The target was a DUF6626 family protein from Terasakiella.

Target sequence: MTLSKEIYDLLREMETVRNTREYSNMYGRSDGYIRTCWTRNNEPTLTAYQNLQESLEAVMLDTEDFIAKHDIDDDRPYKGGIDAILQILDTITEKVRNHGNKL

Starting minibinder: KKKKKKKRTKKEQIFREMRILLFLAKGALVSYGDMGEDEAIEFFEKLLELLEELIEESGFDDPEDLEEMEEAVEKVKEMYEEFKEKMKKKKKKQ

Predicted complex (target, then binder):
């Protein structure tokens, strides 16, 4: 299974993304981007992964703002859910850093 | 760096907050072993209350949008039932 599919499955499990169209938009691309990648057995570009990283960071900030707005003072649900997002962010960061090794 | 300069329509904001509520419900379910029963019940009831308020705030009349909001309510209720089942199993082991 490819990295982009593994990330999608995790984001779906955590209810972070609705469908492949929204996931494509997180890459900063058109609605069909990620399904085209999968059909052609290609991975997103590094620029697309950087856009995904920014989109996930925005999701975390929006969630923190929501928690603060509604005075949700128990952080265990947030911590339990955010671990998956943090692992994805770390994986993307390493992939971008390792780009030079393949070029 | 904070990326807070987003221009969202009301519809986009409502769905964003719906996603957040679903995410927090899933997080609570994953964390059930660390939460007290009363604390978890209170948390899920808070999430359902916030989701109901979000639906009323939305004013959606598009059938697809209404169906998606109803699906979110059902998902939170399903996660709450799953949480309760996990708590029953925990009590049996004690």
């Amino acid at each position: 299974m490819t990295l982009s599919k593994e990330i999608y499955d995790l984001l779906r499990e955590m209810e972070t993304v609705r469908n492949t169209r929204e996931y494509s938009n997180m890459y900063g691309r058109s609605d069909g981007y990620i399904r085209t990648c999968w059909t052609r057995n290609n991975e997103p570009t590094l620029t697309a992964y950087q856009n995904l990283q920014e989109s996930l960071e925005a999701v975390m900030l929006d969630t923190e703002d929501f928690i603060a707005k509604h005075d949700i003072d128990d952080d265990r649900p947030y911590k339990g859910g955010i671990d998956a997002i943090l692992q994805i962010l770390d994986t993307i960061t390493e992939k971008v850093r390792n780009h030079g090794n393949k070029l | 760096k904070k990326k807070k300069k987003k221009k969202r329509t009301k519809k986009e904001q409502i769905f964003r907050e719906m996603r957040i509520l679903l995410f927090l419900a899933k997080g609570a379910l994953v964390s059930y072993g660390d939460m007290g029963e009363d604390e978890a019940i209170e948390f899920f009831e808070k999430l359902l209350e916030l989701l109901e308020e979000l639906i009323e705030e939305s004013g959606f009349d598009d059938p697809e949008d209404l169906e998606e909001m109803e699906e979110a309510v059902e998902k939170v209720k399903e996660m709450y039932e799953e949480f309760k089942e996990k708590m029953k199993k925990k009590k049996k082991k004690q």

All structures and binding effects described here were predicted by computation, and none was measured.

Step 1 made Lys6→Arg + Arg16→Leu + Phe43→Asn + Glu68→Arg in the binder, and predicted affinity decreased. Binder position 43 lost its packing against target Ile72, although it gained a hydrogen bond to target Tyr78. Arg68 replaced a salt bridge to target Arg18 with a like-charge pairing. No single substitution could be blamed, and the starting design remained the incumbent.

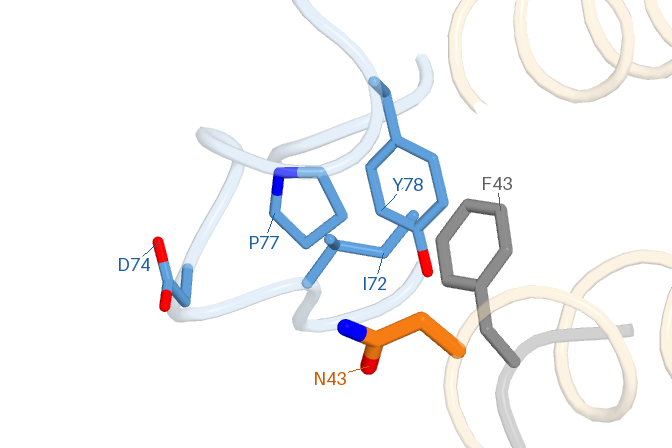
Phe43→Asn, with the old side chain gray, the new one orange, and target Ile72, Pro77 and Tyr78 blue. Dashes in these pictures mark polar contacts in a single prediction; the text counts only contacts that most of the models share.

Step 2 tried Lys3→His + Leu24→Arg + Ala28→Gly + Glu68→Asp. Predicted affinity decreased sharply, and the binder could not be placed reliably. Leu24 had rested against target Phe66, Ile67 and Tyr78, so forcing a charge into that hydrophobic patch was a plausible cause.

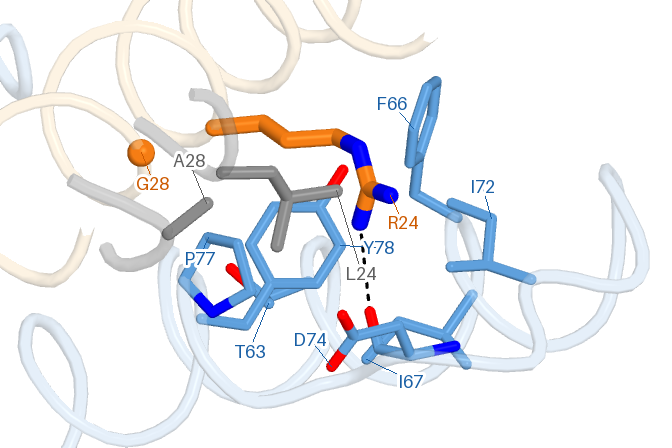
Leu24→Arg + Ala28→Gly beside target Phe66, Ile67, Pro77 and Tyr78.

With Lys4→His + Leu24→Met + Ala28→Met + Asp34→Asn in step 3, predicted affinity decreased. Met24 kept leucine's partners and added target Ile72, but neighbouring Phe23 lost target Thr63 and Tyr78, and position 34 lost its hydrogen bond to target Arg76. The longer side chains may have disturbed the seating of the binder's first helix.

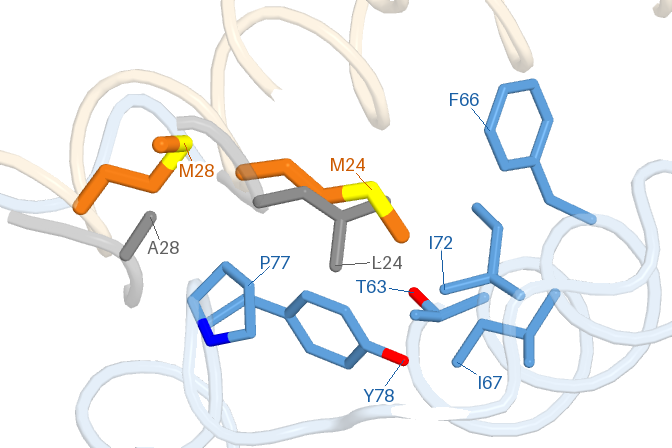
Leu24→Met + Ala28→Met near target Phe66, Ile72, Pro77 and Tyr78.

Step 4 introduced Lys2→Leu + Lys3→Pro + Lys5→Arg + Gly36→Pro. Predicted affinity increased, and all four entered the incumbent. None of these loop residues made a firm target contact, so their own contacts did not explain the gain. Elsewhere, Phe15 settled against target Arg18, while Arg16 gained a hydrogen bond to the backbone of target Thr16 and a salt bridge to target Glu22.

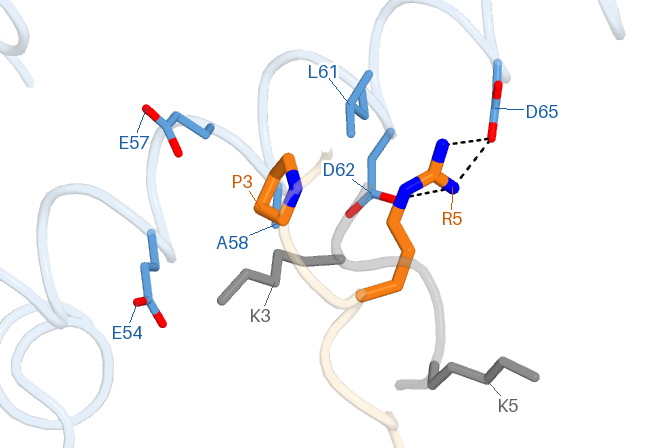
Lys5→Arg + Lys3→Pro near target Glu54, Leu61 and Asp62, with the old binder superimposed on the new pose.

In step 5, Lys4→Leu + Arg16→Lys + Leu21→Phe + Glu68→Thr brought a large decrease in predicted affinity. Lys16 paired with target Asp62 in place of arginine's partners, and Thr68 could not keep the salt bridge to target Arg18. Phe21 met target Phe66 as leucine had, adding bulk without a new partner.

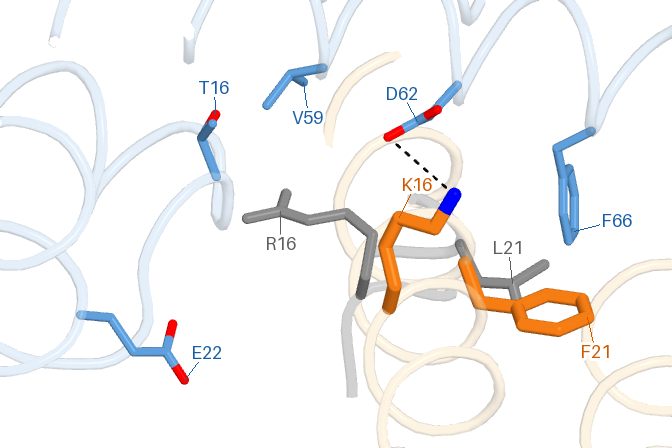
Arg16→Lys + Leu21→Phe with target Thr16, Glu22, Asp62 and Phe66.

Step 6 combined Lys4→Arg + Phe23→Leu + Glu39→Pro + Phe43→Gln, and predicted affinity decreased steeply. The Phe23 ring had nestled among target Met14, Thr63, Tyr78, Gly81 and Ile82. Leucine reached only target Met14, Gly81 and Ile85, probably underfilling the pocket. In the binder's second helix, Pro39 gave up a salt bridge to target Arg76 and Gln43 lost target Ile72.

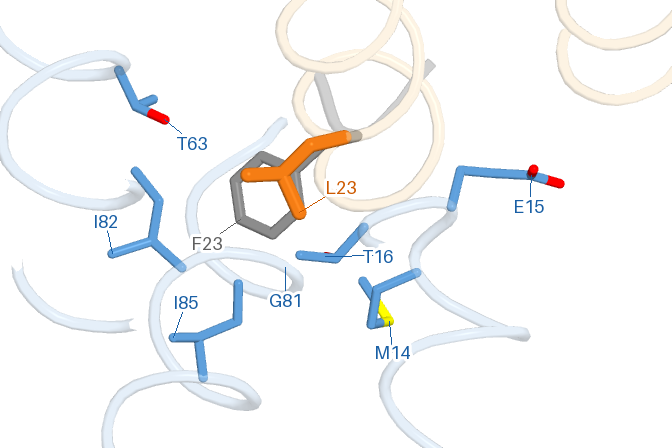
Phe23→Leu among target Met14, Thr63, Gly81, Ile82 and Ile85.

For step 7, Phe15→Leu + Arg19→Ala + Leu22→Met + Lys26→Ala, predicted affinity decreased. Arg19 had formed a salt bridge with target Glu15 and lain along target Val17 and Arg18, and alanine did neither. Leu15 only grazed target Arg18. Positions 22 and 26 kept their partners, which pointed tentatively to the other two.

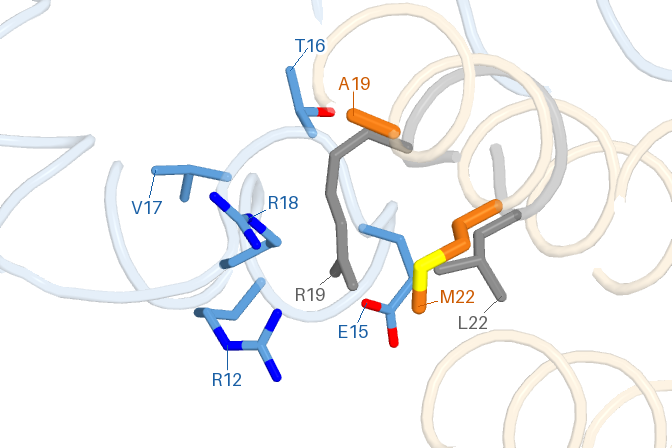
Arg19→Ala + Leu22→Met beside target Glu15, Val17 and Arg18.

Step 8 tested Arg16→Lys + Phe23→Tyr + Glu68→Asp + Lys75→Glu. Predicted affinity decreased greatly. Tyr23 touched only target Thr63 and Ile85, perhaps because its hydroxyl suited the largely nonpolar pocket poorly. The shorter Asp68 lost target Arg18. Glu75 picked up that arginine but now faced its former partner, target Glu15, with a like charge.

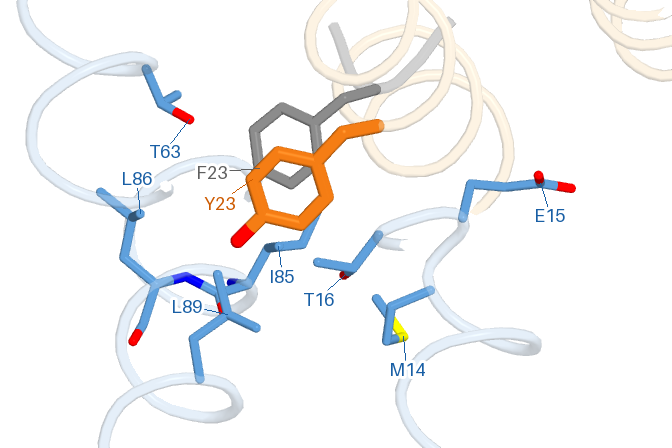
Phe23→Tyr among target Met14, Thr63 and Ile85.

Pro3→Ile + Arg5→Ile + Leu22→Ile + Ser31→Pro followed in step 9, with a large decrease in predicted affinity. Ile3 and Ile5 made no lasting contact, and Ile22 still lay against target Glu15. Pro31 removed serine's hydrogen bond to the backbone of target Arg76 and, lacking an amide hydrogen, may also have distorted the first helix.

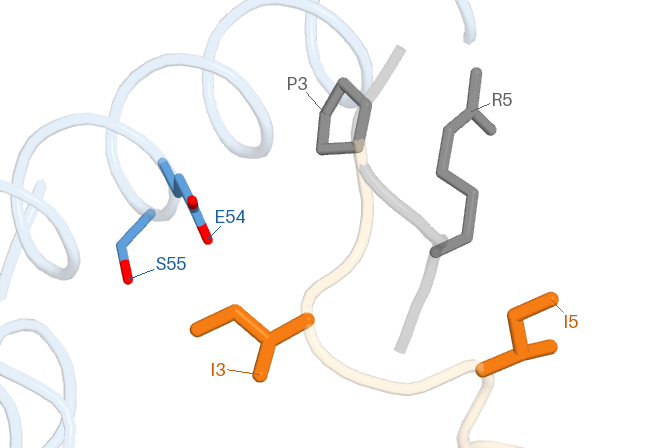
Pro3→Ile + Arg5→Ile near target Glu54 and Ser55, with the old binder superimposed on the new pose.

Step 10 made Arg5→Tyr + Arg16→Lys + Leu22→Ile + Ala28→Val, and predicted affinity decreased. Lys16 merely brushed target Asp62, leaving the links to target Thr16 and Glu22 unreplaced. Ile22 and Val28 kept their contacts, but such β-branched residues generally favor helices less than leucine and alanine do, which may have contributed.

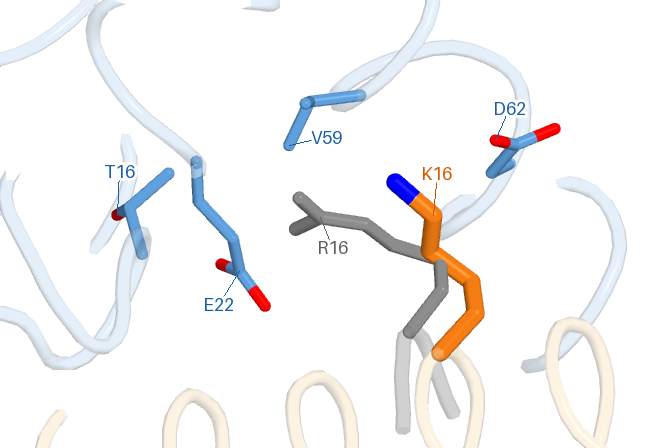
Arg16→Lys with target Thr16, Glu22, Val59 and Asp62.

After Phe23→Asn + Phe43→Ile + Leu50→Phe + Lys75→Leu in step 11, predicted affinity decreased. Asn23 hydrogen-bonded to the backbone of target Met14 but packed only against target Gly81, and one polar bond probably could not replace a buried ring. Leu75 also surrendered the salt bridge to target Glu15.

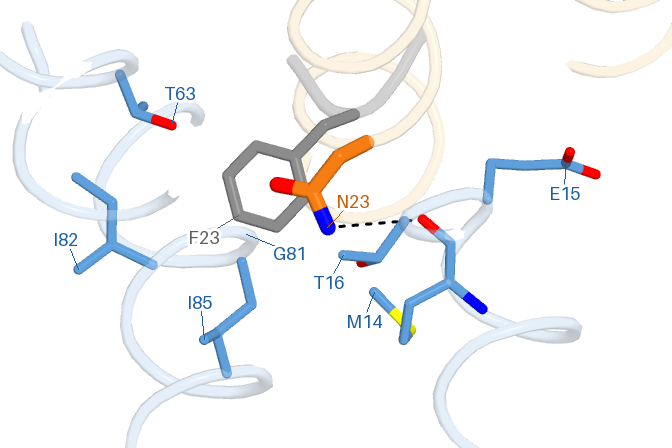
Phe23→Asn among target Met14, Thr63, Gly81 and Ile82.

Step 12 tried Arg8→Gln + Ile20→Trp + Leu22→Glu + Gly27→Lys. Predicted affinity decreased sharply, and no dependable complex emerged, leaving only the old contacts as clues. Ile20 had fitted against target Asp62, Thr63 and Phe66, and Gly27 had sat close to target Gly80 and Gly81, so the much larger replacements may have lacked room. Glu22 would also have put an acid beside target Glu15.

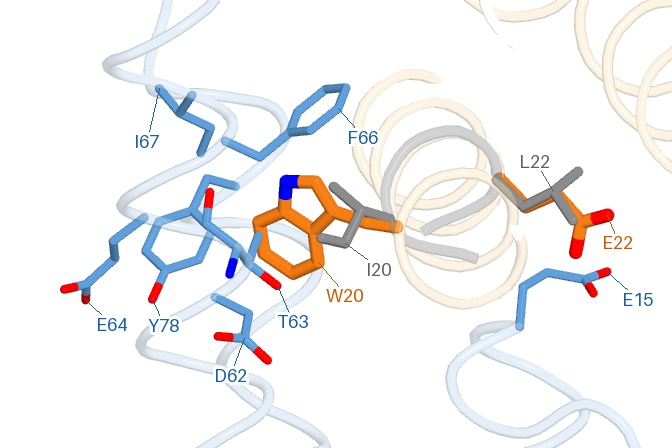
Ile20→Trp + Leu22→Glu near target Glu15, Asp62, Thr63 and Phe66, with the variant superimposed on the earlier pose.

In step 13, Lys1→Ser + Arg16→Met + Gly27→Ser + Met35→Ile increased predicted affinity, giving a new incumbent. Ser27 added packing against target Tyr78 with little extra bulk, and Ile35 stayed on target Arg76 and Pro77. Met16 leaned on target Asp62, while Arg19 took over the bonds to target Thr16 and Glu22. That handover may have made Arg16 dispensable, though no substitution was tested alone.

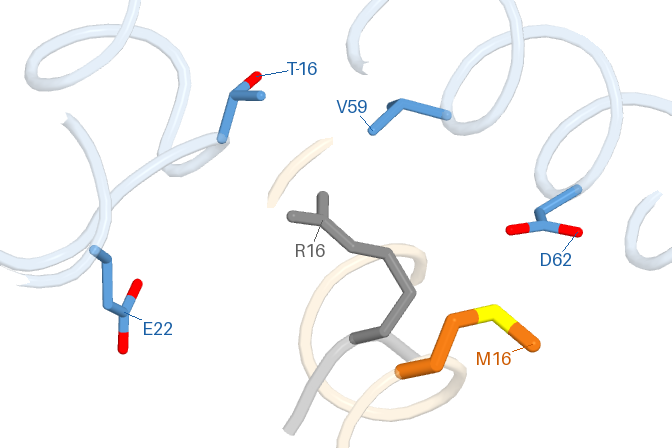
Arg16→Met with target Thr16, Glu22, Val59 and Asp62.

Step 14, Ala28→Gly + Ala40→Gly + Leu50→Ile + Glu68→Arg, left predicted affinity about the same, and the incumbent stood. Gly28 preserved a backbone hydrogen bond with target Pro77, and Ile50 still covered target Phe66 and His70. Arg68 broke the salt bridge to target Arg18, suggesting that this pair was not essential here.

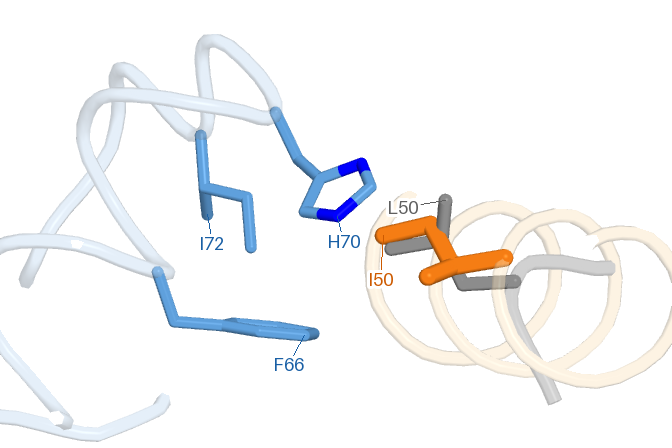
Leu50→Ile beside target Phe66, His70 and Ile72.

Step 15 introduced Arg19→Glu + Leu22→Tyr + Lys26→Met + Leu50→Phe, and predicted affinity decreased greatly. Glu19 gained a salt bridge to target Arg18, but it lost the hydrogen bond to target Thr16 and set a negative charge near target Glu22, apparently a poor exchange. Tyr22 also lost most of its contact with target Glu15.

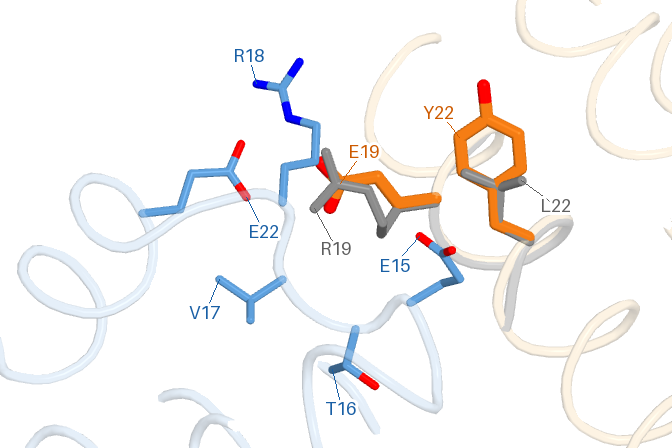
Arg19→Glu + Leu22→Tyr near target Glu15, Thr16, Arg18 and Glu22.

With Leu2→Asp + Arg8→Ile + Ile35→Lys + Glu39→Asp in step 16, predicted affinity was essentially unchanged, and none was kept. Ile8 lost a salt bridge to target Asp62 and Lys35 left the target surface, while Asp39 still paired with target Arg76. The lost contacts were perhaps minor, or offset by new hydrogen bonds from Ser31 to the target backbone.

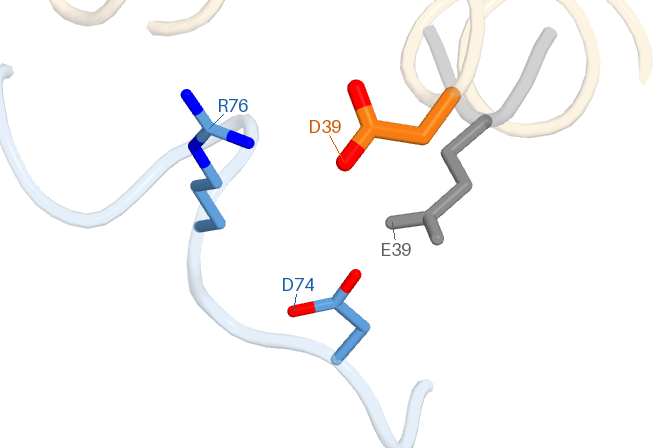
Glu39→Asp beside target Asp74 and Arg76.

Step 17 tested Leu21→Phe + Pro36→Gln + Lys46→Gln + Glu68→Trp. Predicted affinity decreased steeply. Phe21 stayed on target Phe66, but Leu50 lost that residue and Leu24 lost target Ile67. As in step 5, a ring at position 21 may have crowded the patch, although both variants also lost the salt bridge from position 68.

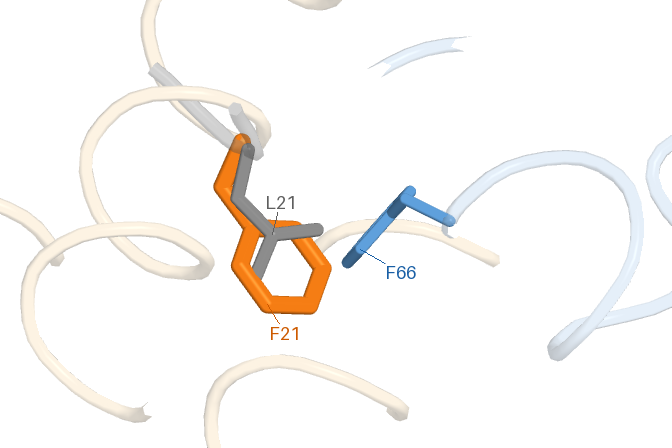
Leu21→Phe beside target Phe66.

In step 18, Leu22→Phe + Phe23→Met + Lys26→Glu + Phe43→Tyr produced a large decrease in predicted affinity. Met23 left the ring's pocket for target Thr16 and Val59, and Tyr43 retained target Tyr78 but lost target Ile72 and Pro77. Glu26 brought a like charge close to target Glu15. Any of these could have contributed.

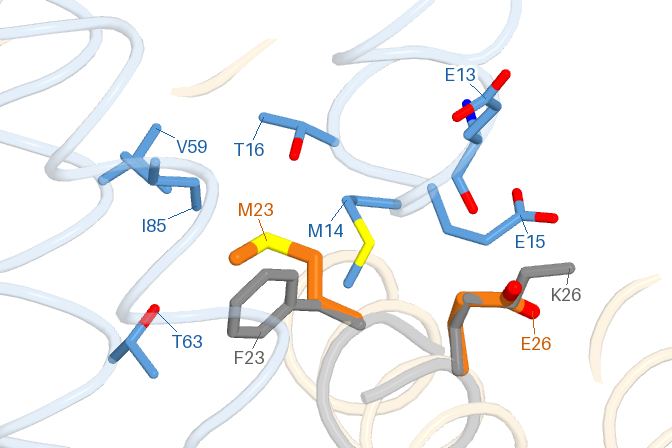
Phe23→Met + Lys26→Glu among target Met14, Glu15, Thr16 and Val59.

Step 19 made Leu21→Ile + Ser31→Asn + Glu39→Val + Leu50→Ile. Predicted affinity increased, and all four were kept. Both isoleucines held on to target Phe66, and Asn31 only skimmed target Gly80 and Gly81. Val39 gave up the salt bridge to target Arg76 but packed against target Pro77 and removed a negative charge near target Asp74. That trade may have helped, though it was not isolated.

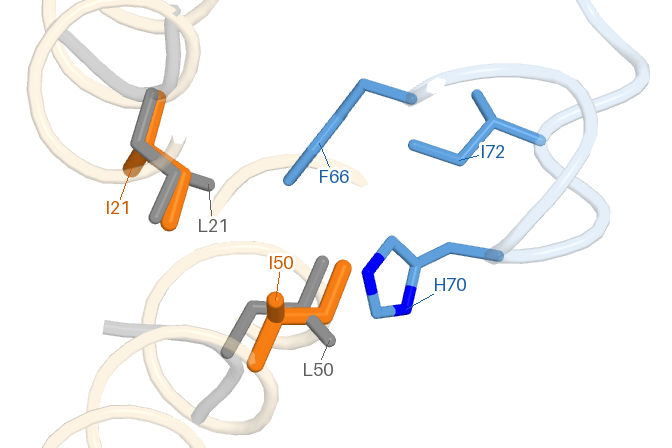
Leu50→Ile + Leu21→Ile beside target Phe66, His70 and Ile72.

This last incumbent was the best design overall. It carried the substitutions of steps 4, 13 and 19, with a confidently modelled interface and a large increase in predicted affinity over the start.

Final sequence: SLPKRKKRTKKEQIFMEMRIILFLAKSALVNYGDIPEDVAIEFFEKLLEILEELIEESGFDDPEDLEEMEEAVEKVKEMYEEFKEKMKKKKKKQ

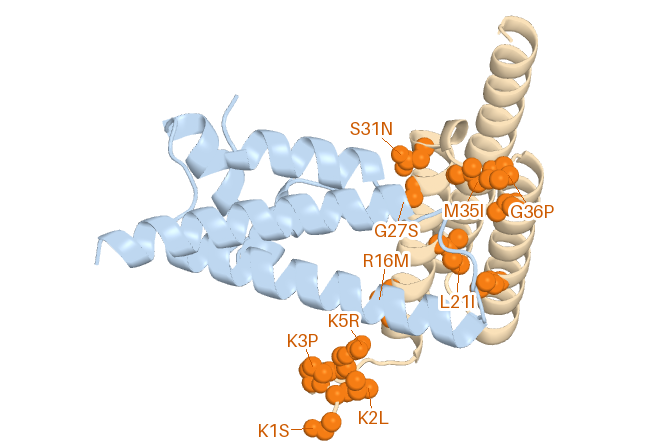
The final complex, with the target pale blue, the binder pale orange and side chains that differ from the start as orange spheres.

The predictions favored a closely fitted hydrophobic face on the binder's first helix. At its centre, Phe23 filled the pocket of target Met14, Gly81, Ile82 and Ile85, and every variant replacing it had lower predicted affinity, though always alongside other substitutions. Medium aliphatic side chains at positions 20, 21 and 24, joined by position 50 of the second helix, surrounded target Phe66. Target Pro77 and Tyr78 were best served by small residues at 27 and 28, phenylalanine at 43 and, in the final design, valine at 39.

Around that core, the favored designs kept leucine at 22 and complementary charges: Arg19 for target Glu22 and the backbone of target Thr16, and Lys75 for target Glu15. The salt bridges from positions 8 and 68 appeared more expendable. The predictions argued against bulky rings at 20 and 21, long charged side chains at 24 and 27, proline at 31, and acids at 19, 22, 26 or 75, which faced the target's acidic edge.